Antibody mutations against an Arthrobacter Hpt domain protein

The target is an Hpt domain-containing protein from an unclassified Arthrobacter: MVVHVGRTAAATFASNFLALLQDRLTQVQTALGTANLAAALGAVLSLKTSSAMVGAEQLTRYCTGLEKELREGRIPNADALPRIAADLRPALTDVLASMPPDADG

The starting antibody Fv, with heavy chain (HC) and light chain (LC) each numbered sequentially, is: VH: EVQLVESGPGLVKPSETLSLTCTVSRFSDGDAFWTWIRQPPGKGLEWIGGILPNGIAYYSSWAKSRVTISVDTSKNQFSLKLSSVTAADTAVYYCARADDPLLPFDHDIDLWGQGTLVTVSS VL: DIQMTQSPSSLSASVGDRVTITCQSIKSIWSWSFGWYQQKPGKAPKLLIYEASKLQSGVPSRFSGSGSGTDFTLTISSLQPEDFATYYCAGQFGSSNELTFGQGTKVEIK

Backbone model:
């Protein structure tokens, strides 16, 4: 009996990240739009941490830039965030599609 | 002390590819963001793009269609290729360093090469 | 295109004068990405101010920067002969991945 751990879990983890991505983006945009510094910092850190875990370096670095402005007490301009996220979705989707099917064996 | 030197042809014909190399005295651990900036004669500074030592490159919106930036850490070099040049691409080209590699858009450009003039002429 | 506009485009001043240069943008700039650069003829630019207000190592204390968001200022408290140069602001908009330079301000001797 061979237990294959990682491929099903990795696919589920990456799929869960993509499923939550829009909600996290919306939370950031809403907090920035209402000038709520504490909520914006929390939302940006959540997005930063989750993007780092899936290796989304461009999004992680962009969130680091937003975080730095927020910690200085300023509401940052985040207009590139939708474009960075849009670039990320097909890249992660292609990685998921290239993963071998899990045999559940 | 880190130093940067631009090299490449000073004259390029229209429609050809401008190719420059920046030799860095050392990339060292915790490497910065390595960037290209140009300045047409009598005009202001224009950012072209940059590259992290791991090979991830970033480009200005005008540059994405014509520019490739690459890095060879084993040779302590990063390079610029600009395709389909016209007279508007005549400029002094600088290679430079931005000091904070943790941020992809860190633009504290604290170290500049001396610059090299590239003329696009038939 | 998103622009940063420096004012004035040029000025004439005497040694000892207080000089103020402004940089304005239509959209907010990440203040930590904002800097001021000095360029003398035939030379590469030199970083003076980073993170909007922080003085780069080796730059005289007569230079200072202030502002955030859309409005930034460079001040030279007492102009010296070596300060006659062109000054550029630069920063990153949250709407693009790129550094944008202002058009420059030439400071000339009167």
């Amino acid at each position: 009996m061979v237990v294959h751990v990682g491929r099903t879990a990795a696919a589920t983890f990456a799929s869960n990240f993509l499923a939550l991505l829009q909600d996290r983006l919306t939370q950031v945009q809403t907090a920035l739009g209402t000038a709520n510094l504490a909520a914006a910092l929390g939302a940006v850190l959540s997005l930063k941490t989750s993007s780092a875990m899936v290796g989304a370096e461009q999004l992680t670095r962009y969130c680091t830039g937003l975080e730095k402005e927020l910690r200085e007490g300023r509401i940052p301009n985040a207009d590139a965030l939708p474009r960075i996220a849009a670039d990320l979705r097909p890249a992660l989707t292609d990685v998921l599609a290239s993963m071998p099917p899990d045999a559940d064996g | 002390e880190v130093q940067l030197v631009e090299s490449g042809p000073g004259l390029v014909k229209p429609s050809e590819t401008l190719s420059l190399t920046c030799t860095v005295s050392r990339f060292s651990d915790g490497d910065a963001f390595w960037t290209w900036i140009r300045q047409p004669p009598g005009k202001g500074l224009e950012w072209i793009g940059g590259i992290l030592p791991n090979g991830i490159a970033y480009y200005s919106s005008w540059a994405k269609s014509r520019v490739t930036i690459s890095v060879d850490t084993s040779k302590n070099q990063f390079s610029l290729k600009l395709s389909s040049v016209t007279a508007a691409d005549t400029a002094v080209y600088y290679c430079a360093r931005a000091d904070d590699p943790l941020l992809p858009f860190d633009h504290d450009i604290d170290l500049w090469g001396q610059g090299t003039l590239v003329t696009v002429s038939s | 295109d998103i622009q940063m506009t420096q004012s004035p485009s040029s000025l004439s001043a005497s040694v000892g004068d207080r000089v103020t240069i402004t940089c304005q943008s239509i959209k907010s700039i990440w203040s930590w990405s904002f800097g001021w650069y000095q360029q003398k003829p035939g030379k590469a630019p030199k970083l003076l101010i980073y993170e909007a207000s922080k003085l780069q190592s080796g730059v005289p204390s007569r230079f200072s920067g202030s502002g955030s968001g859309t409005d930034f200022t460079l001040t030279i408290s007492s102009l010296q002969p070596e300060d006659f140069a062109t000054y550029y602001c630069a920063g990153q908009f949250g709407s693009s991945n790129e550094l944008t330079f202002g058009q420059g301000t030439k400071v000339e001797i009167k």

All structures and outcomes here are computed, with a predicted interface score, not an experiment, deciding each verdict.

1. Q: HC Pro104 rests on target Arg61, and LC Glu51 forms a salt bridge with target Lys68. LC Trp30 packs on target Tyr62, Gly65, Leu66 and Pro76 and hydrogen-bonds to the Asn77 backbone. How does HC Pro104→Tyr / LC Trp30→Tyr / LC Glu51→Tyr compare with the starting design, the first incumbent? A: It is far inferior by the score, with no reliable pose. Losing the broad indole or the charge pair could explain this, but the mutations cannot be separated.

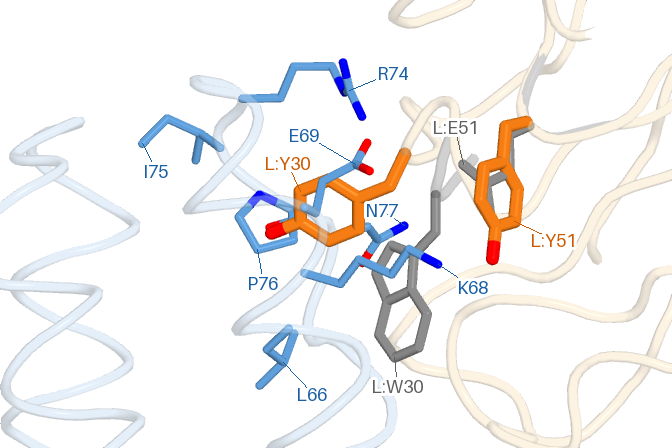
LC Trp30→Tyr / LC Glu51→Tyr overlaid near target Leu66, Lys68 and Pro76, with old side chains gray, new ones orange and the target blue. These views use one predicted model apiece and draw its polar contacts as dashes; the text counts only contacts that most of the models share.

2. Q: LC Ser28 grazes target Asn77, while LC Ser31 hydrogen-bonds to target Glu69 and Arg74. What does LC Ser28→Tyr / LC Ser31→Tyr do? A: The candidate is far inferior and cannot be placed with confidence. A bulky ring may not fit where the small LC Ser31 hydroxyl sits.

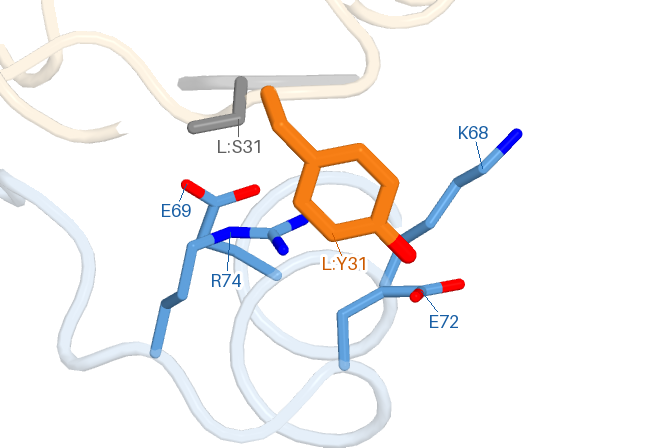
LC Ser31→Tyr overlaid near target Glu69 and Arg74.

3. Q: HC Leu52 lightly brushes target Glu57 and Arg61, and HC Phe105 has no lasting contact. How does HC Leu52→Lys / HC Phe105→Trp fare? A: By the score, it is inferior. The lysine pairs with Glu57 but sits close to Arg61, where repulsion may outweigh the gain. The tryptophan finds no steady partner.

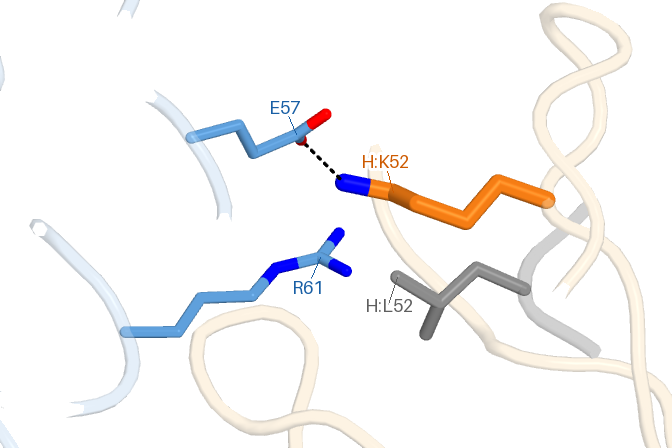
HC Leu52→Lys with target Glu57 and Arg61.

4. Q: HC Leu52 lies near target Arg61, to which the HC Leu102 backbone hydrogen-bonds, and LC Ser31 engages target Glu69 and Arg74. What follows from HC Leu52→Glu / HC Leu102→Phe / LC Ser31→Thr? A: This candidate is superior and becomes the incumbent. HC Glu52 forms a salt bridge with Arg61, LC Thr31 keeps the serine's contacts, and HC Phe102 holds none steadily. HC Asp100 also gains a salt bridge with target Lys68. Better charge matching is a plausible reason, though no mutation is isolated.

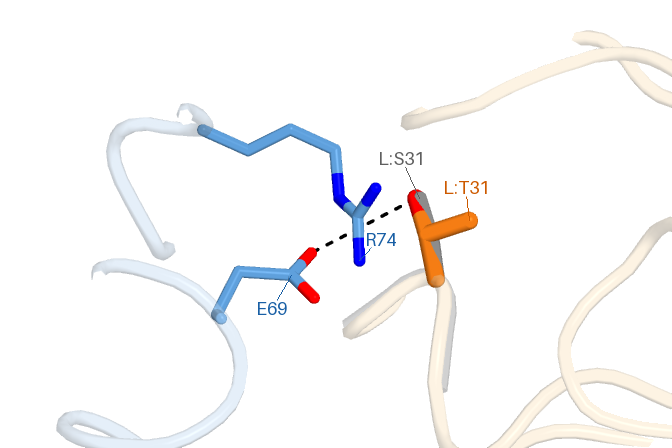
LC Ser31→Thr with target Glu69 and Arg74.

5. Q: The LC Gly94 backbone hydrogen-bonds to target Tyr62 and the Ala80 backbone. What is the effect of LC Gly94→Arg? A: This single change is far inferior by the score, leaving no trustworthy pose. Glycine probably allows a close approach or a backbone shape that arginine cannot match.

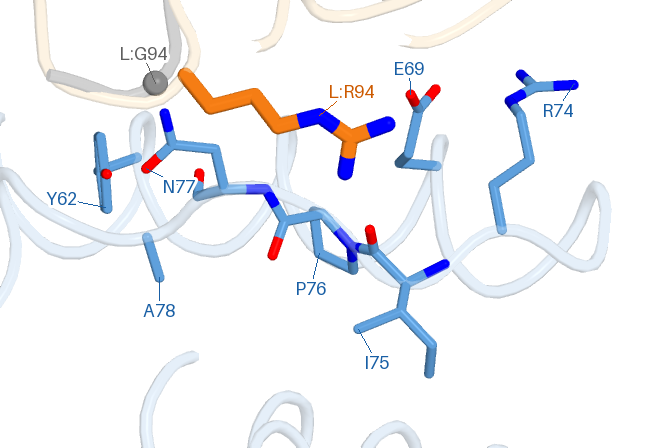
LC Gly94→Arg overlaid near target Tyr62, Pro76 and Asn77.

6. Q: HC Asp100 pairs with target Lys68, and LC Trp30 covers the target patch from Tyr62 to Pro76. How does HC Asp100→Glu / LC Trp30→Val compare? A: It is far inferior, and its placement is uncertain. Glutamate keeps the charge, so the likelier cause is valine's inability to span the patch.

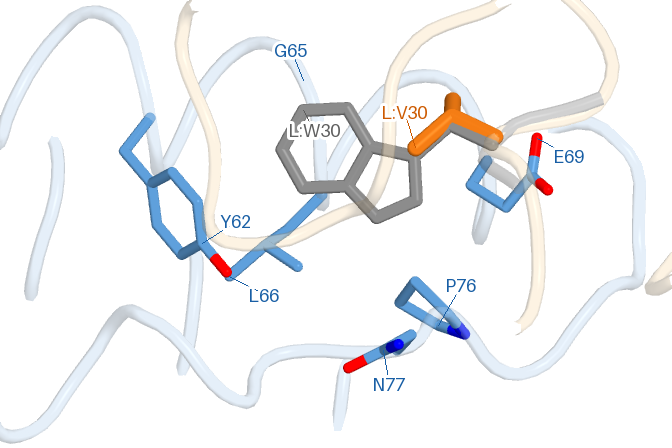
LC Trp30→Val overlaid near target Tyr62, Leu66 and Pro76.

7. Q: HC Glu52 pairs with target Arg61, HC Leu103 packs on target Thr64 and Lys68, and LC Trp30 lies against target Leu66 and its neighbors. What about HC Glu52→Trp / HC Leu103→Asp / LC Trp30→Thr? A: The score rates it far inferior, and no dependable pose emerges. A salt bridge and two nonpolar side chains go at once, and any of these losses could matter.

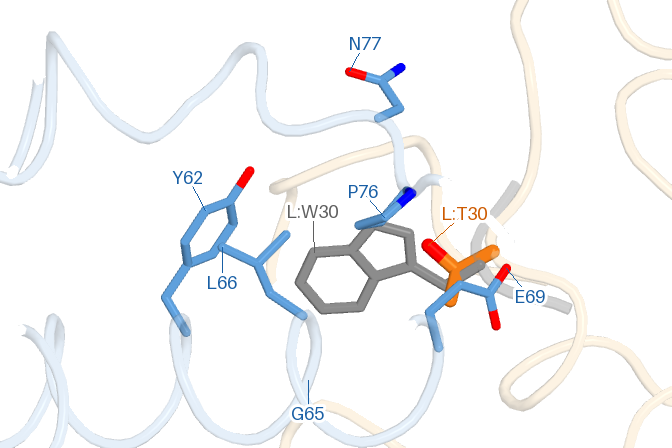
LC Trp30→Thr overlaid near target Tyr62, Gly65 and Leu66.

8. Q: LC Ile29 just reaches target Glu69, and LC Ser95 skims target Asn77, Asp79, Ala80 and Arg83. How does LC Ile29→Leu / LC Ser95→Arg do? A: It is far inferior, with no settled pose. Such light contacts do not explain the drop, though arginine might crowd the target loop or repel Arg83.

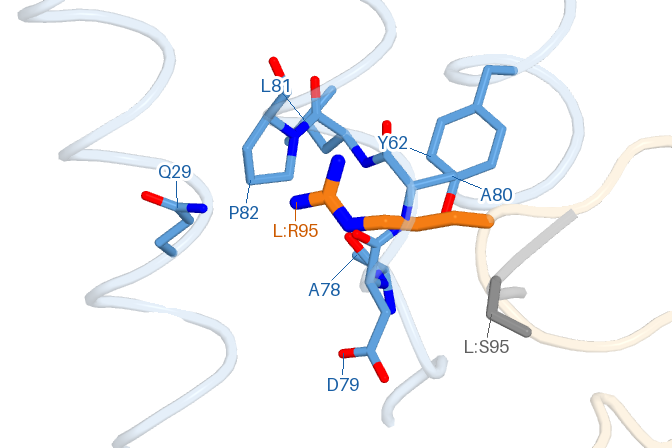
LC Ser95→Arg overlaid near target Asp79, Ala80 and Pro82.

9. Q: HC Ile56 packs on target Glu57, HC Tyr58 on target Arg61, and LC Trp30 on the patch around target Leu66. Where does HC Ile56→Met / HC Tyr58→Val / LC Trp30→Met land? A: Far inferior by the score, it lacks a credible pose. Methionine is nonpolar but offers neither the indole's flat face nor its hydrogen bond, and the HC changes may add to the loss.

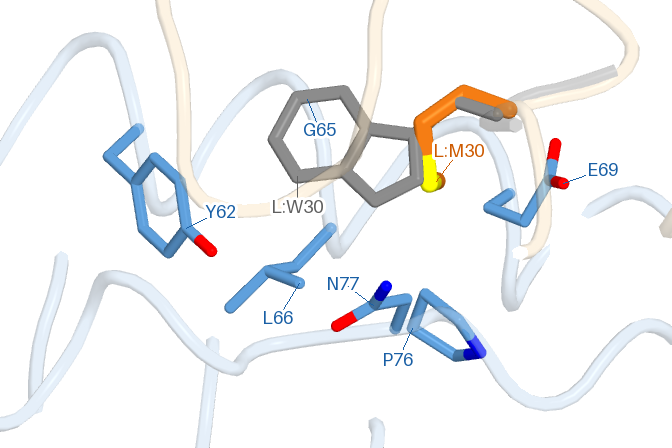
LC Trp30→Met overlaid near target Tyr62, Leu66 and Asn77.

10. Q: HC Pro104 now only grazes target Arg61. The LC Ser28 backbone hydrogen-bonds to target Asn77, beside the patch under LC Trp30. What comes of HC Pro104→Ile / LC Ser28→Tyr / LC Trp30→Ser? A: The result is far inferior and cannot be positioned reliably. Serine would leave the patch largely bare, while replacing proline might loosen the HC loop.

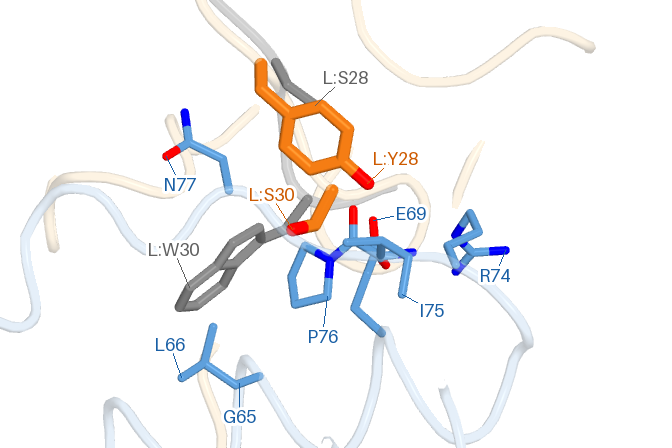
LC Trp30→Ser / LC Ser28→Tyr overlaid near target Leu66, Pro76 and Asn77.

11. Q: HC Phe102 has no steady contact with the target. What happens with HC Phe102→Leu, a return to the starting residue? A: It is superior by the score and takes over as incumbent. The contacts do not say why, since leucine also has no steady partner and LC Thr31 loses a hydrogen bond to target Glu69. The result suggests that candidate 4 owed its gain to its other mutations.

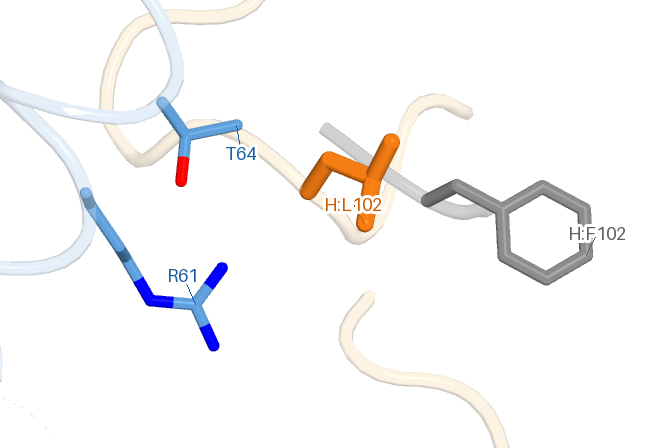
HC Phe102→Leu with target Arg61 and Thr64.

12. Q: HC Ala57 sits at the edge of target Gln58, and LC Ser96 lightly touches target Ala80 and Arg83. How does HC Ala57→Thr / LC Ser96→Thr fare? A: The pair is superior, and both mutations pass into the new incumbent. The backbones of HC Thr57 and LC Thr96 hydrogen-bond to Gln58 and Arg83, respectively. LC Ser95 gains a bond to target Asn77, LC Asn97 packs on target Tyr62, and LC Thr31 recovers its lost bond, although LC Gly94 loses one to target Asp79. The branched threonines may steady their loops, but neither can be credited alone.

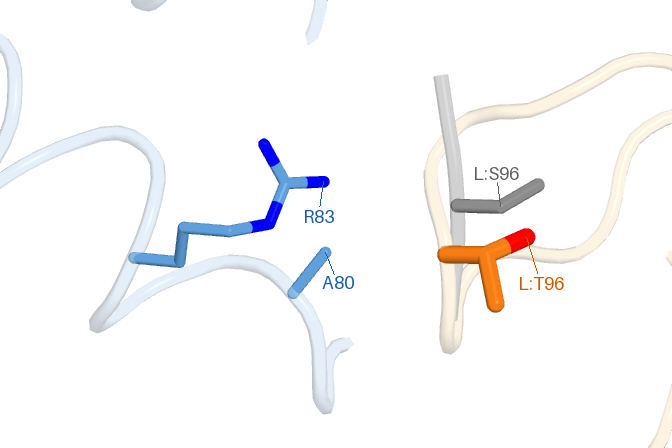
LC Ser96→Thr with target Ala80 and Arg83.

13. Q: HC Leu103 leans on target Thr64 and Lys68, and LC Trp30 on the patch around target Gly65. What does HC Leu103→Ser / LC Trp30→Thr give? A: It gives a far inferior score and no convincing pose. Small polar side chains probably cannot replace the packing at these sites.

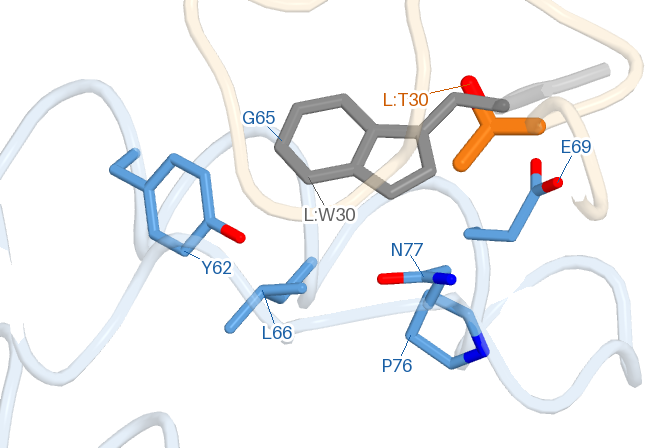
LC Trp30→Thr overlaid near target Gly65, Leu66 and Pro76.

14. Q: HC Leu103 contacts target Thr64 and Lys68, while LC Ile29 brushes target Glu69. How does HC Leu103→Phe / LC Ile29→Val compare? A: By the score, this candidate is inferior. Phenylalanine keeps Lys68 but loses Thr64, and valine still only brushes Glu69. HC Ile56 slips off target Glu57, and LC Trp30 trades target Pro76 for Glu69, suggesting that the altered shapes shift the fit.

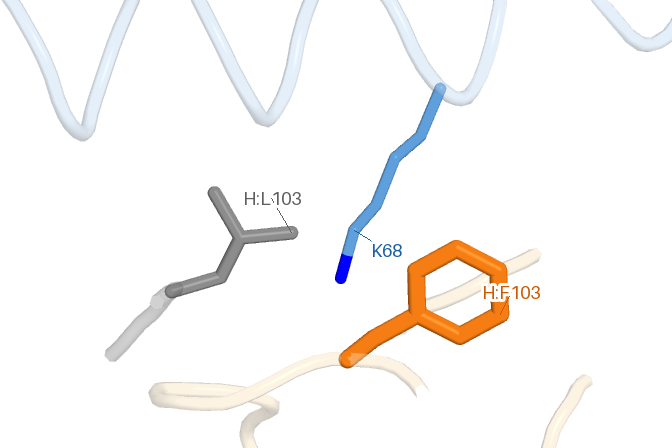
HC Leu103→Phe with target Lys68, the earlier binder overlaid on the new pose.

15. Q: HC Thr57 hydrogen-bonds through its backbone to target Gln58, HC Tyr58 packs on that same residue, and HC Leu103 rests on target Thr64 and Lys68. What of HC Thr57→Gly / HC Tyr58→Lys / HC Leu103→Thr? A: It is far inferior, with its pose unresolved. A looser loop, a positive charge near target Arg61 and reduced packing could each contribute.

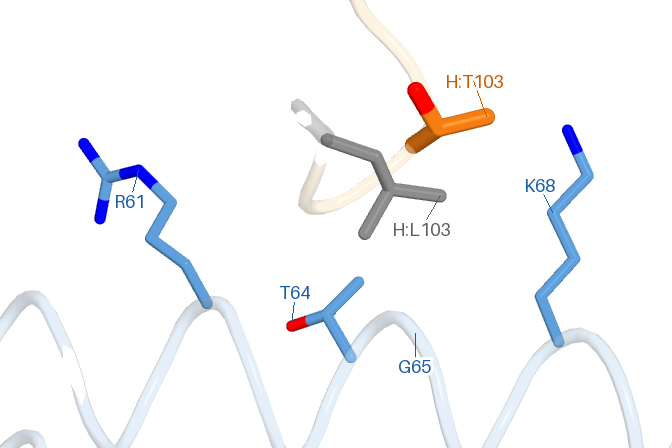
HC Leu103→Thr overlaid near target Thr64, Gly65 and Lys68.

16. Q: HC Asn54 hydrogen-bonds to target Glu57. What does HC Asn54→Arg do? A: It is about level by the score, so the incumbent stays. Arginine gives up that bond and approaches the like-charged target Arg61. New backbone bonds from HC Pro101 and HC Leu102 to Arg61 may compensate.

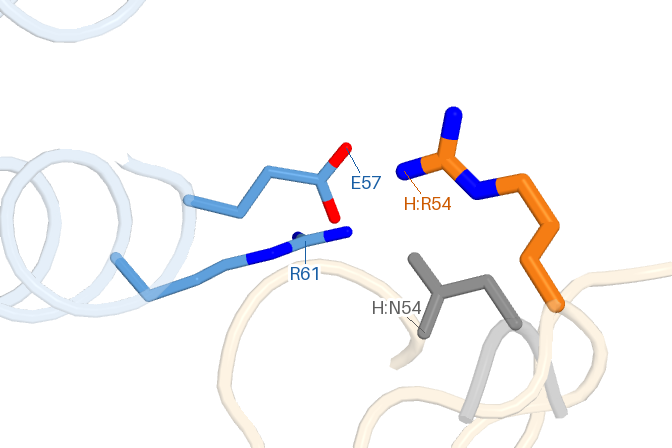
HC Asn54→Arg with target Glu57 and Arg61.

17. Q: HC Asp106 grazes target Lys68, and the LC Ser95 backbone hydrogen-bonds to target Asn77. How does HC Asp106→Val / LC Ser95→Asp fare? A: The score marks it inferior. Valine has no steady contact, and aspartate only skims target Tyr62, Ala80 and Arg83. LC Ser28 picks up a bond to Asn77, but the backbone bonds of HC Thr57 and LC Thr96 disappear, which may account for the decline.

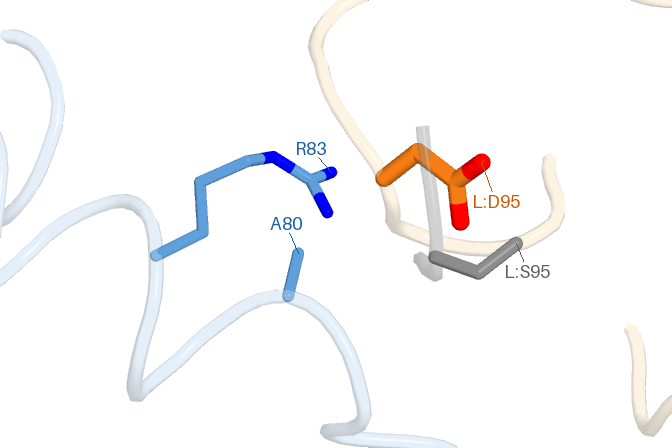
LC Ser95→Asp with target Ala80 and Arg83, the earlier binder overlaid on the new pose.

18. Q: LC Trp30 spans target Tyr62, Gly65, Leu66 and Pro76, while LC Thr31 hydrogen-bonds to target Glu69 and packs on Arg74. What results from LC Trp30→Ile / LC Thr31→Asp? A: The candidate is far inferior and has no well-defined pose. Isoleucine probably covers too little surface, and aspartate may repel Glu69.

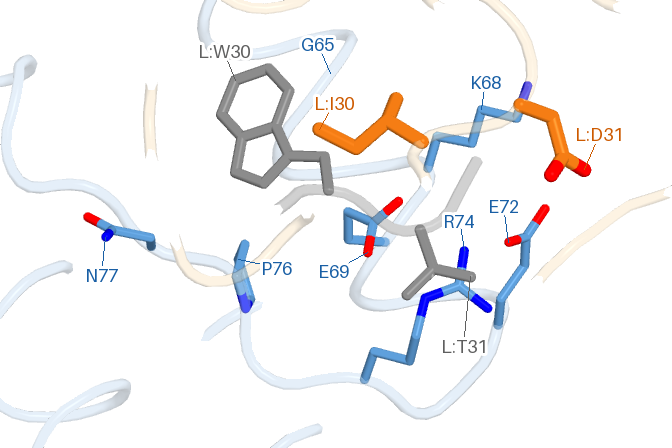
LC Trp30→Ile / LC Thr31→Asp overlaid near target Gly65, Glu69 and Arg74.

The best design is candidate 12, far superior to the start by the score and with a confidently predicted interface. It carries HC Leu52→Glu / HC Ala57→Thr / LC Ser31→Thr / LC Ser96→Thr, and its sequence is: VH: EVQLVESGPGLVKPSETLSLTCTVSRFSDGDAFWTWIRQPPGKGLEWIGGIEPNGITYYSSWAKSRVTISVDTSKNQFSLKLSSVTAADTAVYYCARADDPLLPFDHDIDLWGQGTLVTVSS VL: DIQMTQSPSSLSASVGDRVTITCQSIKSIWTWSFGWYQQKPGKAPKLLIYEASKLQSGVPSRFSGSGSGTDFTLTISSLQPEDFATYYCAGQFGSTNELTFGQGTKVEIK

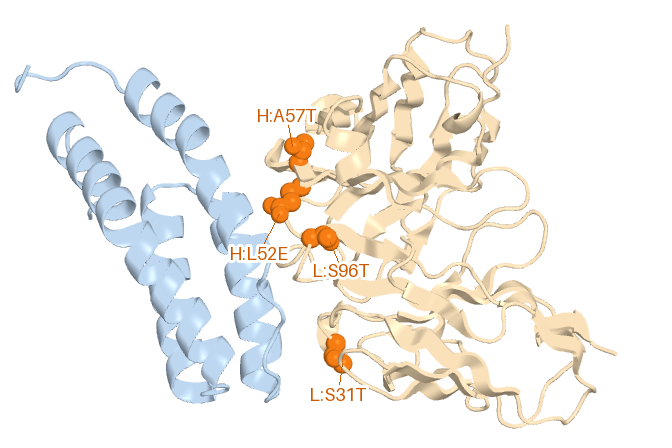
The final complex, with the target pale blue, the binder pale orange and side chains that differ from the start as orange spheres.

What does this target want from a binder? The predictions favor tryptophan at LC 30, covering target Tyr62, Gly65, Leu66 and Pro76. Every candidate replacing it is far inferior, although each also carries other mutations. Beside it, LC Trp32 packs on target Gly65, Lys68 and Glu69, and a small hydroxyl side chain at LC 31 suits target Glu69 and Arg74. Leucine at HC 103 fits target Thr64 and Lys68.

The modelled charge pairs call for acids facing the target helix's basic residues: HC Glu52 for Arg61, and HC Asp100 and LC Glu51 for Lys68. Close backbone contacts favor glycine at LC 94 and serine at LC 95, with threonines at HC 57 and LC 96 favored as a pair.

The predictions argue most directly against arginine at LC 94 and phenylalanine at HC 102, each tested alone. Evidence from combined mutations also discourages shrinking LC Trp30, polar residues at HC 103, bulk or negative charge at LC 31, charge at LC 95, and lysine at HC 52 beside target Arg61.